# Tuning a minibinder against the soybean stem 31 kDa glycoprotein

Our target was the stem 31 kDa glycoprotein from Glycine max.

Target sequence: ERSSEVKCASFRLAVEAHNIRAFKTIPEECVEPTKDYINGEQFRSDSKTVNQQAFFYASEREVHHNDIFIFGIDNTVLSNIPYYEKHGYGVEEFNETLYDEWVNKGDAPALPETLKNYNKLLSLGFKIVFLSGRYLDKMAVTEANLKKAGFHTWEQLILKDPHLITPNALSYKSAMRENLLRQGYRIVGIIGDQWSDLLGDHRGESRTFKLPNPMYYIE

Starting binder sequence: SEVVDRLLEAVLKAKTEEEAYEKIDEIAEEYGLDEEGDGISGEEKIEKLKDFVKDIRKQAKKAGLERLSENPDLAQNLKNFLFYMFVLN

Computed backbone of the complex, before any changes:
Amino acid sequence: ERSSEVKCASFRLAVEAHNIRAFKTIPEECVEPTKDYINGEQFRSDSKTVNQQAFFYASEREVHHNDIFIFGIDNTVLSNIPYYEKHGYGVEEFNETLYDEWVNKGDAPALPETLKNYNKLLSLGFKIVFLSGRYLDKMAVTEANLKKAGFHTWEQLILKDPHLITPNALSYKSAMRENLLRQGYRIVGIIGDQWSDLLGDHRGESRTFKLPNPMYYIE
Amino acid sequence: SEVVDRLLEAVLKAKTEEEAYEKIDEIAEEYGLDEEGDGISGEEKIEKLKDFVKDIRKQAKKAGLERLSENPDLAQNLKNFLFYMFVLN
């Protein structure tokens, strides 16, 4: 019979390969293996690999006016690990009130490999768009947190209108990409921690890059 | 789009929520935006725009700003909303 460490490594692989979907919580036996992953060298190395691939892809291309890379925010550029370490690394069902209190502190640190990639993409001449499911009432704190974490500029910072009803995050992200295409942007790359960031319509000819996040799933 | 530009300018320059609503209604009548559409009715689109404007003006006010134009991110999100509601739908 497989150990918890082996089973939970398989869980992580299946989540990142999109073979495990729509989970509300991680298995209870995976709390400690997930903690070890998130706090260890492997998470940092996985993040580094994906960001380096995004940069290598970007560096091989000619940069055009209005070329953009789209990044998510939560667990893409800003780490919510300080929140999740207090909530069992995904074993607790999502608590919007407590999460909202965390976001309102504006204390999320940068994911360091993403910050490096963001700076490199800027130096190549790409513009950056942040596209998030955070609601618009978080605009001021999100602007401040991004800047404090080292993300000092962006072409657009798109947050969600709470009155916009879409079936799921995938639909919302697709609609906002359509807006960007209609504005004349060329979407060159999309970087996110959730499959909802990377699937769906209106991606143009972009390439997608999935950052690791085994703690939760967003539809 | 001319409609998006007109609505954006009017809302960004409005000093009060009431002024913004009045300008939205004037432009909606001028362009027939309150007419029924294929998906979301034109009247519902106008209602959602007013709700959105109320929300973002509340955010600007909490930040000590008198006008939406003083925050480029809020202004851009208003433009994105207008594109979504009146160009894509």

All structures and binding outcomes here were predicted by computer, not measured.

## Where helix 4 met the target's N179 and Q156

We began with F83->Y, on the binder's helix 4, where the phenylalanine only grazed the target's N179. The binder bearing this mutation was predicted to underperform the starting design by a wide margin. The complex could not be modeled with confidence, so we had no reliable contacts to explain the cost of one added hydroxyl. The starting sequence remained our working design.

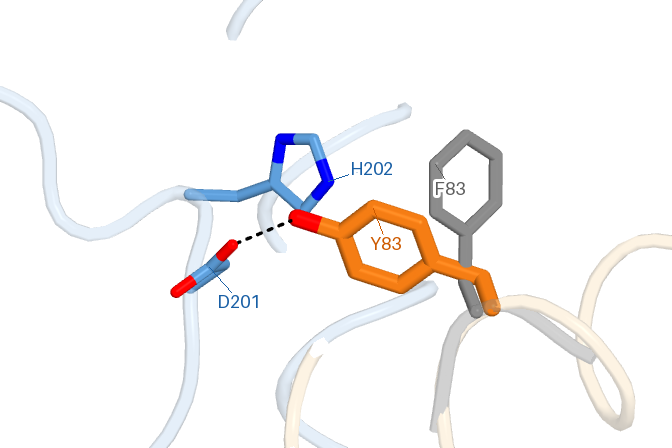
F83->Y, with the old binder laid onto the new pose, the old side chain in gray, the new one in orange, and target residues D201 and H202 in blue. Only one of the repeated predictions is pictured each time, with dashes for its possible hydrogen bonds; some don't hold up in repeat predictions, and the text doesn't count them.

The next step was Q76->S, on the same helix, where the glutamine rested against the target's Q156. The predicted change in binding was a slight decrease, and we kept Q76. Serine still reached Q156, though its shorter side chain may have covered less of it. Elsewhere, the binder's Q59 picked up the target's L136, while the binder's K48 lost a hydrogen bond to the target backbone at H163.

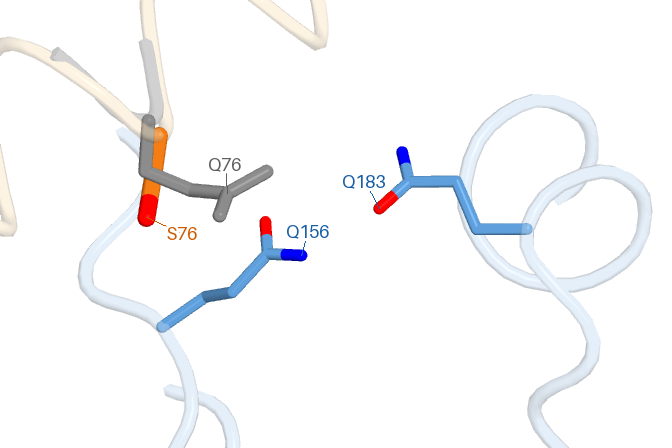
Q76->S, shown with target residues Q156 and Q183.

## Helices 3 and 4 against the target's loops

On helix 3 we tried D55->N. The aspartate formed a hydrogen bond with the target's H163, but it also sat near another negative charge, the target's D161. The modeled complex suggested that the mutation tightened binding, and this became the working design.

N55 only brushed the target's L136 and P162. The binder's F83 settled against the target's N179, and the K48 hydrogen bond to the target backbone was lost. Asparagine has nearly the shape of aspartate without the charge, so relief of repulsion was a plausible reason, at least in this version of the binder.

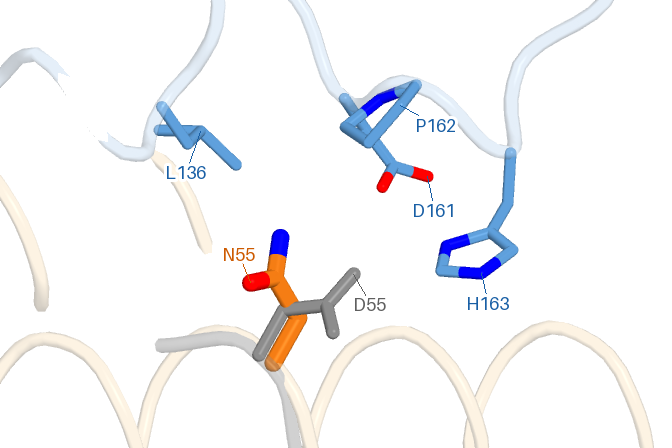
D55->N, shown with target residues L136, D161, P162 and H163.

Then came Q59->N + D73->M + N77->Y. Q59, on helix 3, lay against the target's D137. On helix 4, D73 touched the target's M139, E143, W154 and L157, with a hydrogen bond to W154. N77 touched the target's L136 and hydrogen-bonded to its backbone at L157 and L159.

Set against the working design, this variant was predicted to be a far weaker binder, and we dropped it. No trustworthy arrangement of the complex emerged. A small amide can both donate to and accept from an exposed backbone, which a bulky tyrosine would struggle to copy, but any of the three mutations could have been responsible.

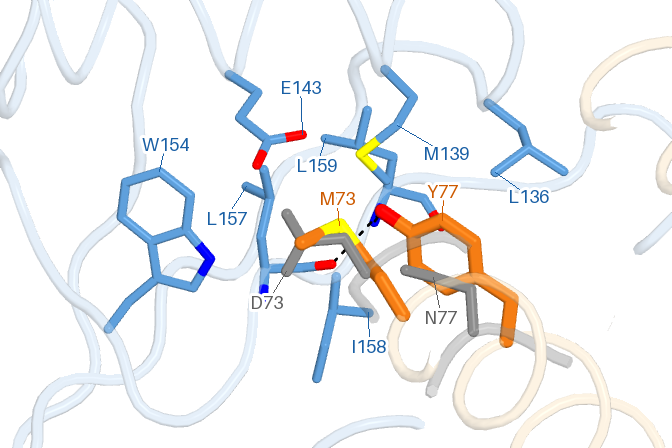
N77->Y + D73->M, shown with target residues L136, M139, E143, W154, L157, I158 and L159.

We next tried Q59->Y alone, again replacing the glutamine beside the target's D137. The binder bearing it outperformed the working design in the prediction, so Y59 was carried forward with N55.

The tyrosine lay against both L136 and D137 of the target, and its broad ring probably gave that leucine a better nonpolar partner. The binder's N55 also gained a hydrogen bond to the target's H163, while its D51 and F83 lost their packing against the target's H163 and N179, respectively.

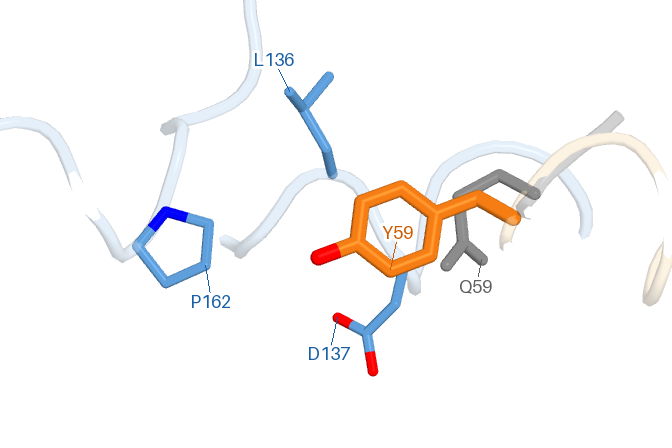
Q59->Y, shown with target residues L136, D137 and P162.

## Along helix 4 and its surroundings

The following step combined L74->Y + A75->V + F83->Y, all on helix 4. L74 leaned on the target's M139, A75 had no consistent partner, and F83 now rested on the target's R182. The computed change in binding was a slight increase, and all three mutations entered the working design.

Y74 kept the M139 contact, V75 found no lasting one, and Y83 just skimmed the target's N179 and Q183. Those contacts did not explain the gain, and no single mutation could claim it. Remember that F83->Y alone had fared very badly: its predicted effect apparently depended on the sequence around it.

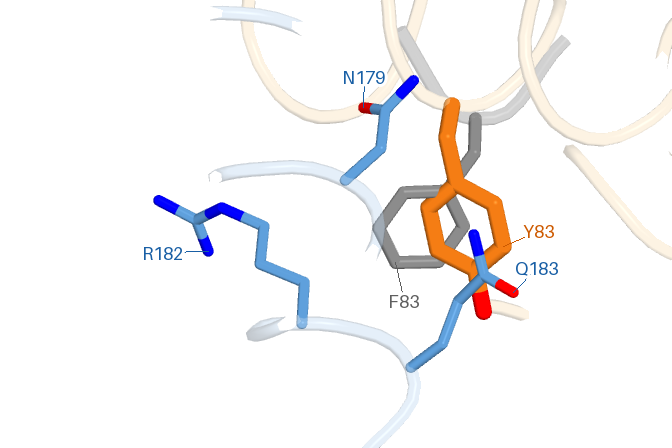
F83->Y, shown with target residues N179, R182 and Q183.

We returned to position 76 with Q76->L. By now the glutamine both touched the target's Q156 and hydrogen-bonded to its Q183. The modeled complex suggested essentially unchanged binding, so Q76 stayed. Leucine preserved the Q156 contact, and the binder's K48 regained its bond to the target backbone at H163. With serine slightly worse and leucine level, side-chain bulk may have mattered more here than polarity.

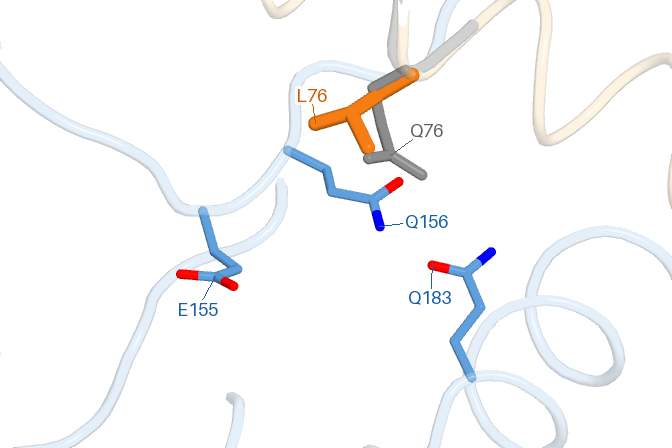
Q76->L, shown with target residues E155, Q156 and Q183.

Next was N77->F + F81->H + Y84->H, again on helix 4. N77 still touched the target's L136 and bonded to its backbone at L157 and L159. F81 grazed the target's D161, and Y84 lay across its L164, A175 and M176. This variant was a much weaker predicted binder than the working design, and we set it aside.

F77 spread over the target's L136, M139, L159, K160 and D161, and H81 hydrogen-bonded to D161. But the backbone bonds were gone, H84 kept only L164, and the binder's F52 lost L136. The new contacts probably could not repay those losses, although we could not separate the three mutations.

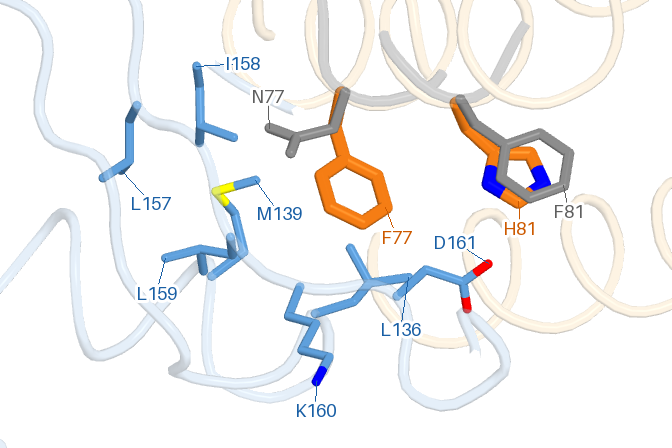
N77->F + F81->H, shown with target residues L136, M139, L157, I158, L159, K160 and D161.

We then tried E44->W + N71->L + N80->M. E44, on helix 3, had no regular contact with the target. N71, in a loop, hydrogen-bonded to the target's E143. N80, on helix 4, bonded to the target's Q156 and Q183 and made a backbone hydrogen bond with its N179. The binder bearing these mutations was predicted to fall far short of the working design, and none was kept.

W44 reached the target's I165, M80 lay against its I158, M176 and N179, and L71 had no stable partner. The binder's K48, Y74 and Y83 gained contacts, while its Y59 and D73 lost some. A likely cost was the loss of both asparagines' hydrogen bonds, which nonpolar side chains cannot replace, though neither position was tested alone.

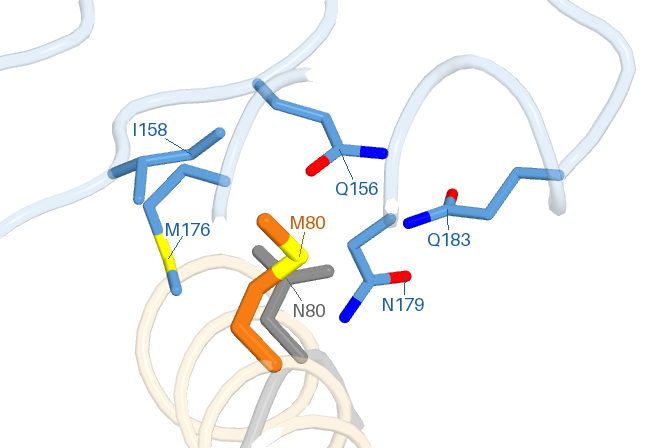
N80->M, shown with target residues Q156, I158, M176, N179 and Q183.

## The binder's charged positions and the tip of helix 4

Back on helix 3, N55->D restored the starting residue where the asparagine now made only glancing contact with the target's H163. The predicted change in binding was negligible, and N55 stayed. Aspartate recovered its hydrogen bond to H163 and again sat near the target's D161, while the binder's I40 met the target's I165. These effects may have canceled out. Whatever the cause, asparagine's earlier advantage did not hold in this setting.

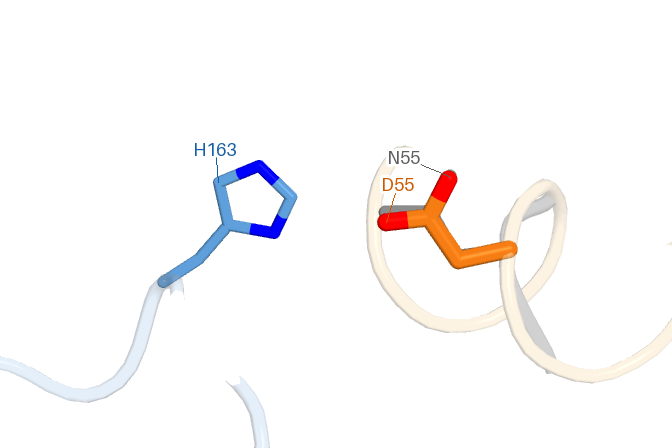
N55->D, shown with target residue H163.

At the tip of helix 4, L88->I changed a leucine that rested on the target's E178 and R182. The modeled complex suggested that binding neither tightened nor loosened, and we kept L88. Isoleucine held both contacts and added the target's N179. Either aliphatic side chain could presumably lie along the carbon stems of those long, charged residues.

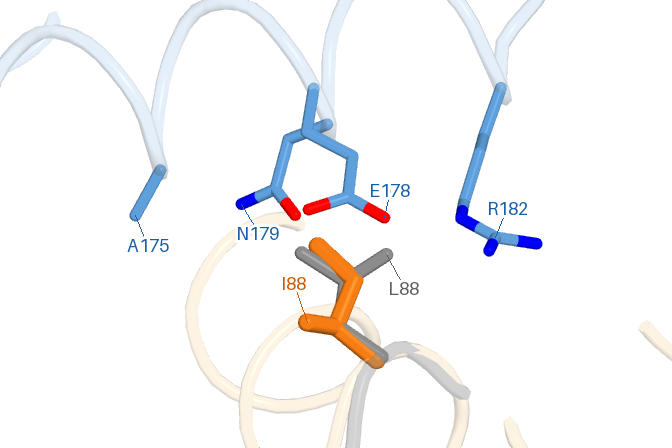
L88->I, shown with target residues A175, E178, N179 and R182.

On helix 1, E9->K reversed the charge of a residue with no persistent target contact. The variant was predicted to bind about as well as the working design, and it was not carried forward. Lysine found no partner either, probably because the position lay too far from the interface.

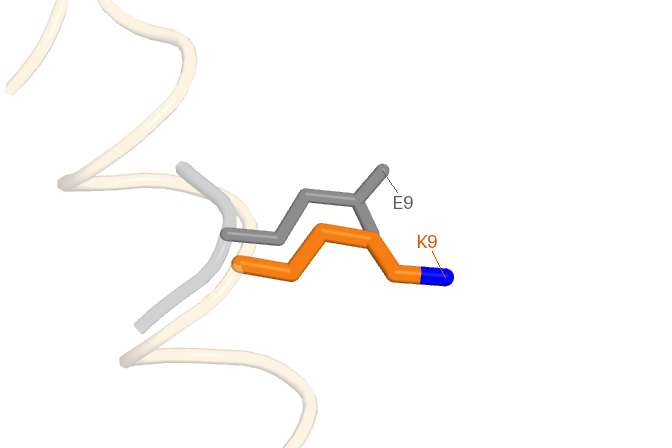
E9->K, with no target residue near enough to be drawn.

D51->K made a similar reversal on helix 3, where the aspartate no longer touched the target consistently. The binder bearing it performed like the working design in the prediction, so D51 stayed. Lysine made no lasting contact, which suggested that neither charge contributed much here.

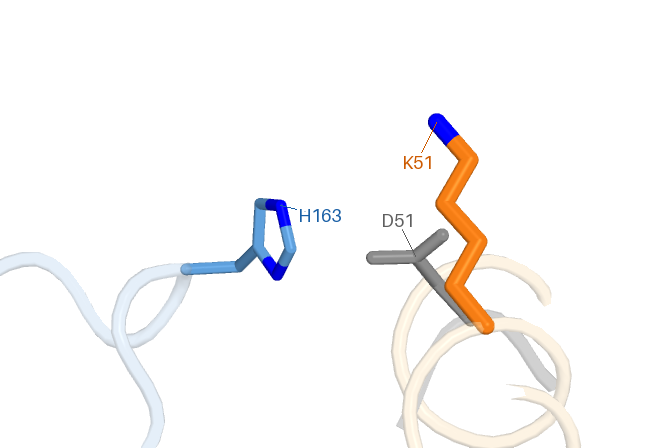
D51->K, shown with target residue H163.

## Around the target's M139

With D73->S we moved to the start of helix 4. The aspartate touched the target's M139, E143, W154 and L157 and hydrogen-bonded to W154, but its charge sat close to that of E143. The computed change in binding was about nil, and we kept D73.

Serine retained M139 and hydrogen-bonded to E143, while the binder's Q76 gained a bond to the target backbone at E155. Trading repulsion for a hydrogen bond may have offset the lost contacts.

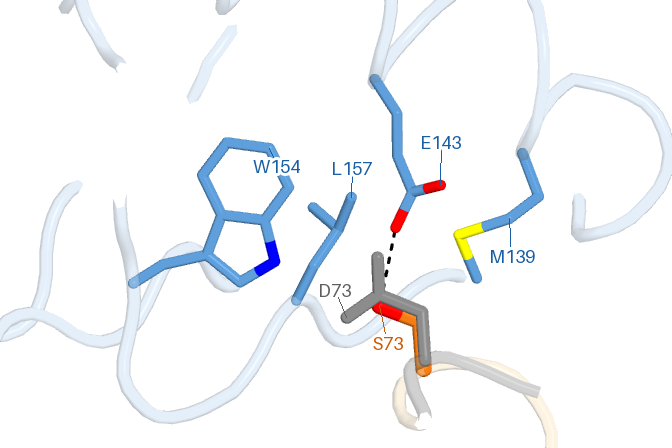
D73->S, shown with target residues M139, E143, W154 and L157.

Next door, Y74->W replaced the tyrosine lying against the target's M139. Set against the working design, this variant was a weaker predicted binder, and Y74 remained. Tryptophan kept M139 and also reached the target's L136, so the contacts alone did not explain the decline. Its larger ring system may have fitted less comfortably than leucine or tyrosine.

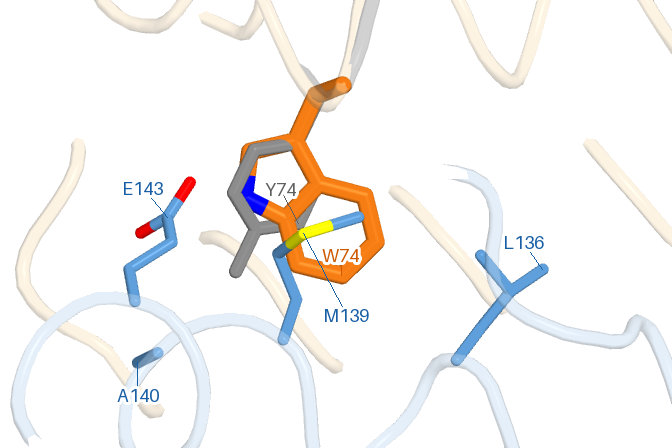
Y74->W, shown with target residues L136, M139, A140 and E143.

## What this target wanted from a binder

The best design overall carried D55->N + Q59->Y + L74->Y + A75->V + F83->Y. It was predicted to bind far better than the start, and its interface was modeled with confidence.

Final binder sequence: SEVVDRLLEAVLKAKTEEEAYEKIDEIAEEYGLDEEGDGISGEEKIEKLKDFVKNIRKYAKKAGLERLSENPDYVQNLKNFLYYMFVLN

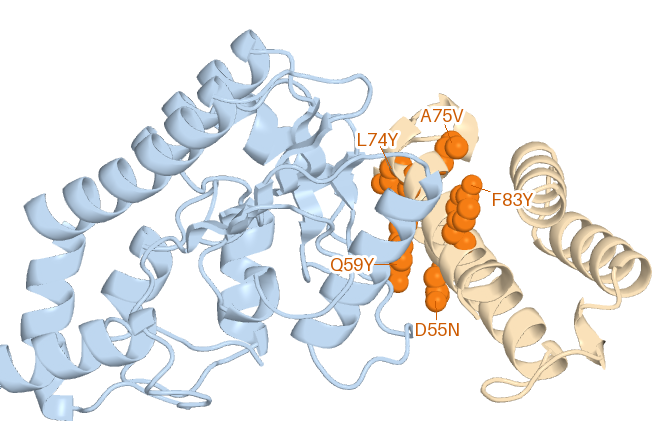
The whole final complex, with the target in pale blue, the binder in pale orange, and side chains that differ from the start as orange spheres.

So what did the predictions favor? They favored designs that kept the binder's hydrogen-bonding asparagines: N77 on the target backbone at L157 and L159, N80 among the target's Q156, N179 and Q183, and N71 at its E143. Every variant that put aromatic or nonpolar residues there fared far worse, although each carried several mutations.

Around those bonds, they favored aromatic packing. The binder's F52 and Y59 covered the target's L136, Y74 met its M139, and Y84 lay across its L164, A175 and M176. Tyrosine at 59 had the clearest support from a single mutation. Binder position 76 accepted glutamine or leucine, 73 aspartate or serine, and 88 leucine or isoleucine, while a neutral residue at 55 helped in only one setting.

The predictions argued against tryptophan at binder position 74 and, mildly, serine at 76, and they called for caution with tyrosine at 83 outside the combination that tolerated it. Charge reversals at 9 and 51 brought nothing. Above all, they favored preserving the hydrogen bonds along helix 4 over trading them for more bulk.